Biochemist: What surface does this 86-residue minibinder cover on its target, a bacterial YafQ family toxin from a type II toxin-antitoxin system?

The target is: MKYALAQTSQFKRELKRAVRRGCDLAAIRDVVHQLADGIPLPPRHRDHALTGNFAGFRECHVTPDWLLVYLIDGKHRKNPTLSRIFKKVSSQT

The starting binder is: MSDRERLEALLARLRAALARVPDEDSPDPDARQDRRFVRERHLESIAAVEAELRRGPDARLEYLGPGSYRLSSGIYVTVLEYLPDQ

Structural biologist: It covers a sheet bearing the target's L67, R84 and F86, the neighbouring loops, and a helix carrying the positively charged R13, R17 and R21. All structures and outcomes here are computed predictions, with nothing measured in a lab.

Biochemist: In the first step, how do the binder mutations P to G at position 66 and L to M at position 83 change affinity?

Structural biologist: Predicted affinity is about the same, so the start remains the working design. G66 loses proline's backbone hydrogen bond to target K88. M83 keeps leucine's packing partners and adds a backbone hydrogen bond to target R17. The effects may cancel, or both may be small.

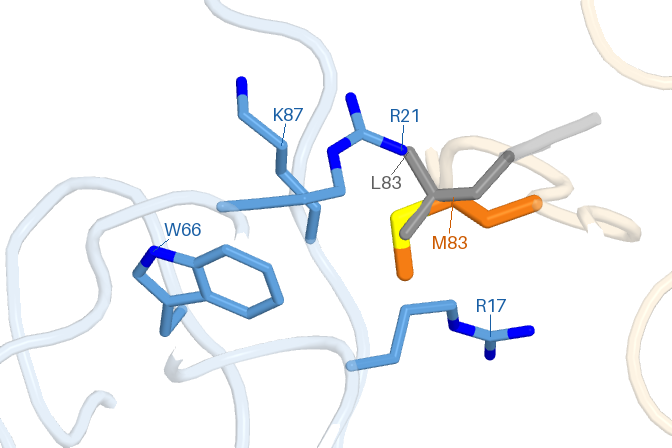
L to M at position 83, with the old side chain gray, the new one orange, and target R17, R21, W66 and K87 blue. In every panel, a dashed line is a polar contact in that particular model; the text counts only contacts that most of the models share.

Biochemist: Would Q to Y at position 33 hurt how the binder sticks?

Structural biologist: Yes, it's predicted to hurt. On the binder's second helix, glutamine hydrogen-bonds to target Q10 and rests against it. Tyrosine only grazes target Q10 and R84, so the ring apparently can't reproduce that polar fit.

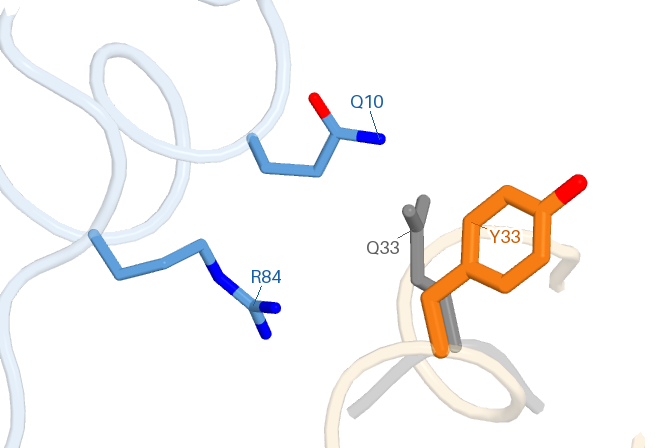
Q to Y at position 33, with target Q10 and R84.

Biochemist: Does E to W at position 81 strengthen or weaken the complex?

Structural biologist: It weakens the modelled complex. This loop residue keeps its backbone hydrogen bond with target K87 but loses the salt bridge to it. New packing against target V89 seems not to compensate.

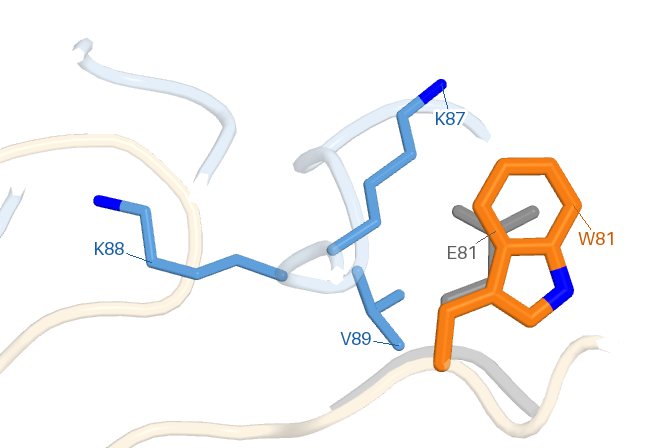
E to W at position 81, with target K87, K88 and V89.

Biochemist: Does L to R at position 80 make the association less stable?

Structural biologist: Yes, it's expected to be far less stable. The loop leucine lies against target F86. With arginine, the binder can't be placed reliably, so its contacts are unknown. A positive charge plausibly suits this hydrophobic spot poorly, especially with basic target residues nearby.

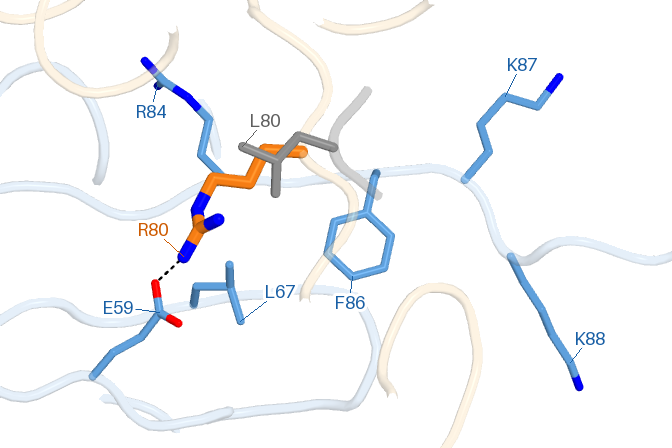
L to R at position 80, with target E59, L67, R84, F86, K87 and K88.

Biochemist: Is binding enhanced by D to N at position 30 with E to T at position 81?

Structural biologist: No, predicted binding is essentially unaltered, and neither is kept. The salt bridges to target R13 and K87 go, though packing against both stays. T81 retains the backbone bond with target K87 and adds a hydrogen bond to the backbone of target K88, which may offset the losses.

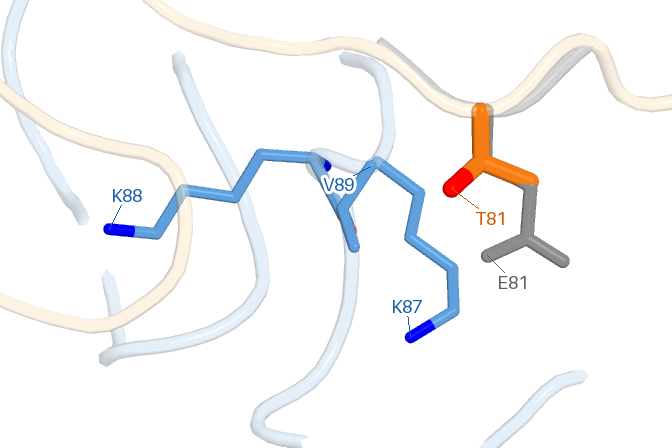
E to T at position 81, with target K87, K88 and V89.

Biochemist: How does E to P at position 81 change affinity?

Structural biologist: It lowers the computed affinity. Proline has neither a charge nor a backbone NH, and both the salt bridge and the backbone bond with target K87 disappear, leaving it against target V89. Binder Q33 also lets go of target Q10, which may add to the cost.

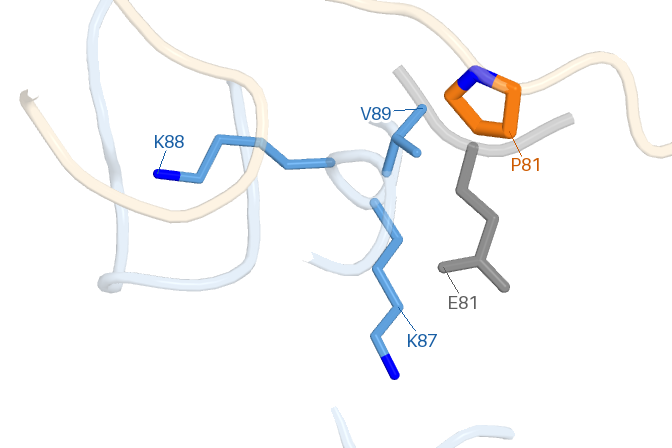
E to P at position 81, with target K87, K88 and V89.

Biochemist: Would L to D at position 64 with D to E at position 85 hurt binding?

Structural biologist: No, the pair is predicted to help, and both enter the working design. On the binder's first strand, leucine simply leans on target R46, whereas aspartate adds a salt bridge to it and a hydrogen bond to target H61. Loop position 85, previously without a steady partner, now forms salt bridges with target R13 and R17. Both complement a basic surface, but their contributions can't be separated.

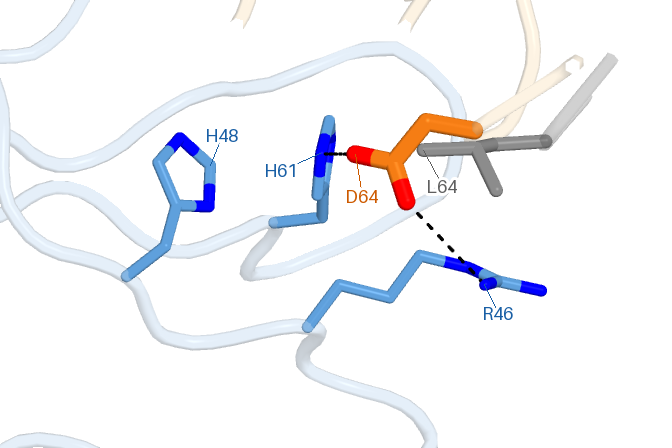
L to D at position 64, with target R46, H48 and H61.

Biochemist: Do E to L at position 44 and E to A at position 81 strengthen or weaken the complex?

Structural biologist: They weaken it in the prediction. On the second helix, L44 still touches target F54 but can't make glutamate's hydrogen bond to the backbone of target N53. A81 keeps its backbone bond with target K87 and loses the salt bridge. Either polar loss could matter.

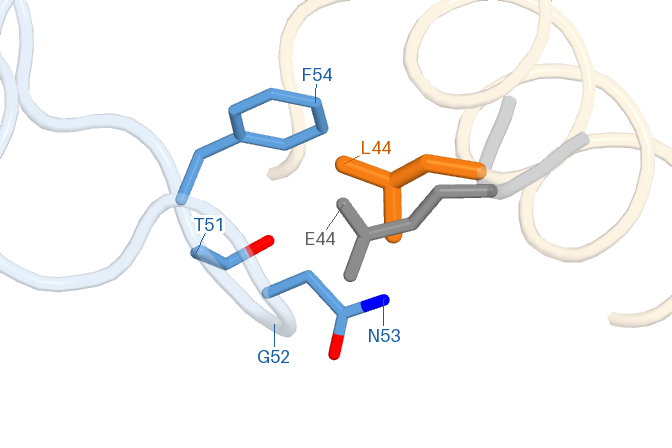
E to L at position 44, with target T51, G52, N53 and F54.

Biochemist: Does L to I at position 80 make the association less stable?

Structural biologist: No, the modelled association becomes more stable, and I80 joins the working design. Both side chains sit against target F86. Elsewhere, binder S68 regains a hydrogen bond to target K88, while binder V38 loses touch with target F86. Isoleucine's branching may fit better, but the contacts don't clearly explain the gain.

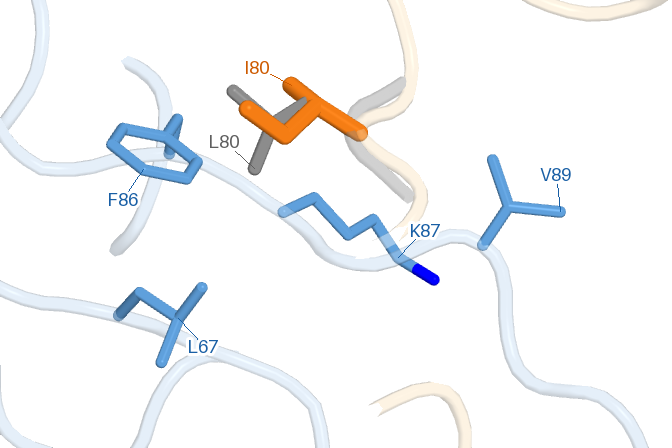
L to I at position 80, with target L67, F86, K87 and V89.

Biochemist: Is binding enhanced by V to L at position 79?

Structural biologist: No, it's computed to be essentially unaltered, so valine stays. Either residue, on the binder's third strand, packs against target V89 and pairs with its backbone. That pairing seems indifferent to the extra carbon.

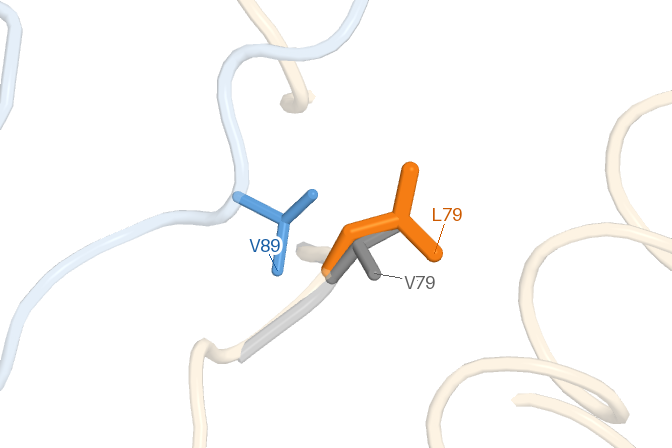
V to L at position 79, with target V89.

Biochemist: How does P to A at position 84 change affinity?

Structural biologist: It's expected to leave it unchanged, and proline stays. In this loop, proline only brushes target R17 and alanine only brushes target R21, so there seems little to gain or lose.

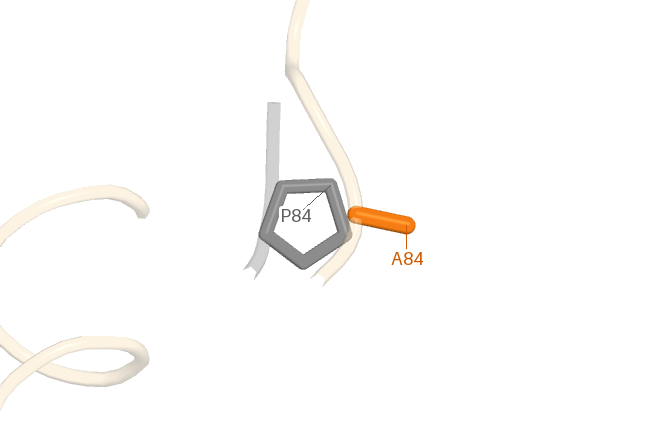
P to A at position 84, with no target residue close enough to draw.

Biochemist: Would E to P at position 81 hurt the current working design?

Structural biologist: Yes, it's predicted to hurt badly. Proline touches target K88 and V89 but gives up the backbone bond, salt bridge and packing with target K87. Since threonine is tolerated in its paired step without the salt bridge, the broken backbone pairing is a likely cause.

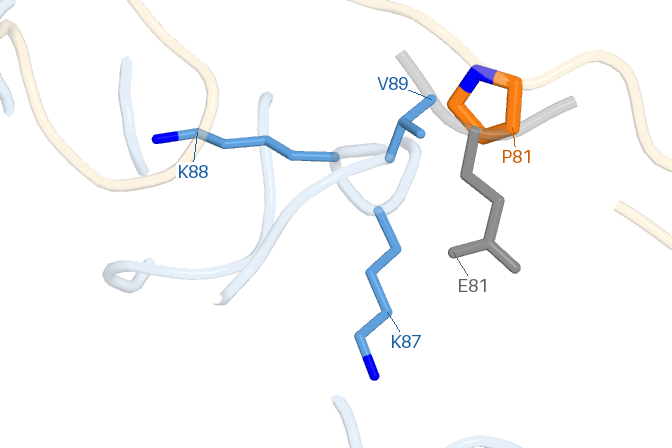
E to P at position 81, with target K87, K88 and V89.

Biochemist: Does D to N at position 30, on its own, strengthen or weaken the complex?

Structural biologist: It does neither in the prediction, so aspartate stays. This second-helix residue trades its salt bridge with target R13 for a hydrogen bond, suggesting that a neutral polar partner is enough.

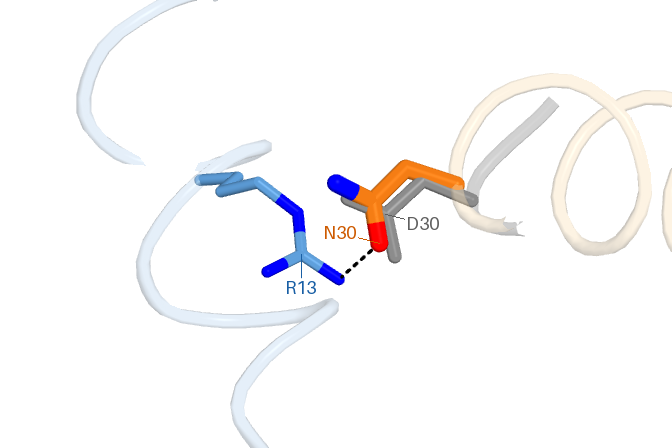
D to N at position 30, with target R13.

Biochemist: Do F to H at position 37 and E to D at position 44 make the association less stable?

Structural biologist: Yes, its computed stability falls. From the second helix, F37 nestles against target F54, R84 and F86. Histidine hydrogen-bonds to that arginine but leaves both rings. The shorter D44 keeps its hydrogen bonds to target N53 but no longer reaches target G52 or F54. Lost aromatic packing, from either mutation, may be responsible.

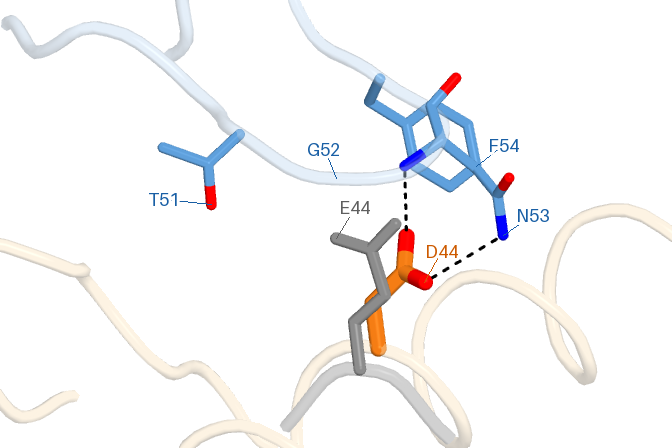
E to D at position 44, with target T51, G52, N53 and F54.

Biochemist: Is binding enhanced by D to T at position 34?

Structural biologist: Yes, predicted binding is enhanced, and T34 enters the working design. On the second helix, aspartate forms salt bridges with target R13 and R84 but sits near the negative target E14. Threonine hydrogen-bonds to target R84 and presumably relieves that repulsion. Meanwhile, binder D28 gains a salt bridge to target R13, and binder D30 a hydrogen bond to target S9, though binder E81 loses its salt bridge to target K87.

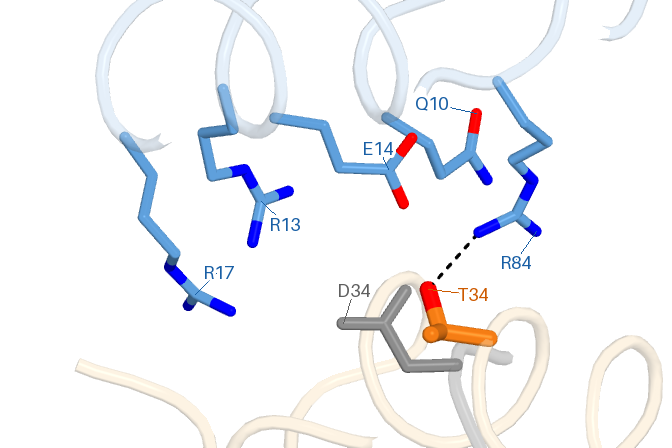
D to T at position 34, with target Q10, R13, E14, R17 and R84.

Biochemist: How do F to E at position 37 and D to A at position 64 change affinity?

Structural biologist: They sharply lower predicted affinity, and the binder shifts on the target. Phenylalanine's packing against target F54, F57, R84 and F86 shrinks to a glancing contact with F57. A64 loses the backbone hydrogen bond to target R46. A charge facing an aromatic patch is probably costly, though neither mutation is tested alone.

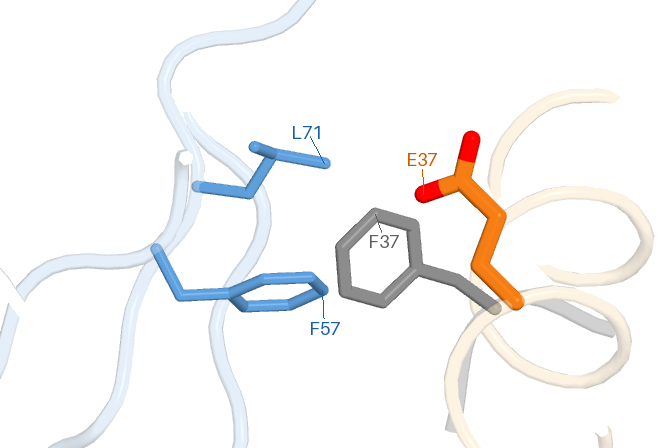
F to E at position 37, with the old binder laid onto the new pose, beside target F57 and L71.

Biochemist: Would S to D at position 68 hurt how the binder sticks?

Structural biologist: Yes, it's expected to hurt. On the second strand, serine scarcely reaches target H61, while aspartate hydrogen-bonds to it and forms a salt bridge with target R46. However, binder D30 and P66 lose hydrogen bonds to target S9 and K88, respectively, and binder L83 leaves target R17. Those losses may outweigh the local gain.

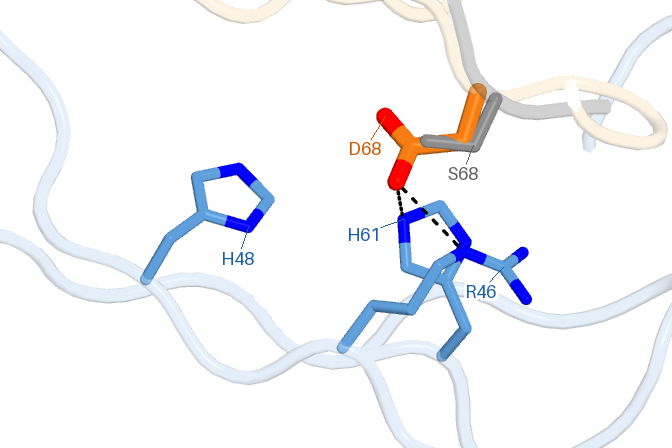
S to D at position 68, with target R46, H48 and H61.

Biochemist: Which design comes out best overall?

Structural biologist: The one combining D to T at position 34, L to D at position 64, L to I at position 80 and D to E at position 85. It's predicted to bind far better than the start, with a confidently modelled interface.

Its sequence is: MSDRERLEALLARLRAALARVPDEDSPDPDARQTRRFVRERHLESIAAVEAELRRGPDARLEYDGPGSYRLSSGIYVTVIEYLPEQ

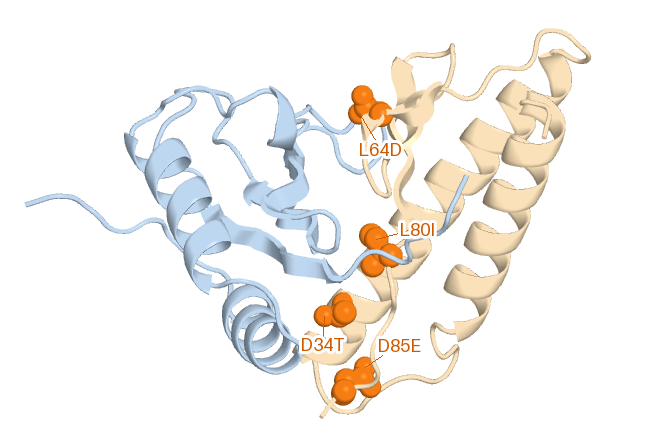
The whole final complex, with the target pale blue, the binder pale orange, and side chains that differ from the start as orange spheres.

Biochemist: So what does this target want from a binder?

Structural biologist: The predictions favor a hydrophobic centre, with aromatic binder F37 against target F54, F57 and F86, and branched binder I80 against target L67 and F86. Beside it, binder positions 79 and 81 pair backbones with target V89 and K87. Valine or leucine serves at 79, and nothing tried at 81 beats glutamate.

Around that centre, they favor well-placed polar groups: binder Q33 at target Q10, binder E44 at target N53, aspartate or asparagine at binder position 30, and neutral binder T34 near target E14. Binder R41 forms a salt bridge with target E59 but is never varied. Binder D64 and E85 help as a pair, although their salt bridges don't persist in the final model.

The predictions disfavor arginine at binder position 80, proline or tryptophan at 81, tyrosine at 33 and, judging from paired mutations, polar replacements at 37. They also disfavor aspartate at 68, so even on this basic surface, a new salt bridge needs weighing against the contacts lost elsewhere.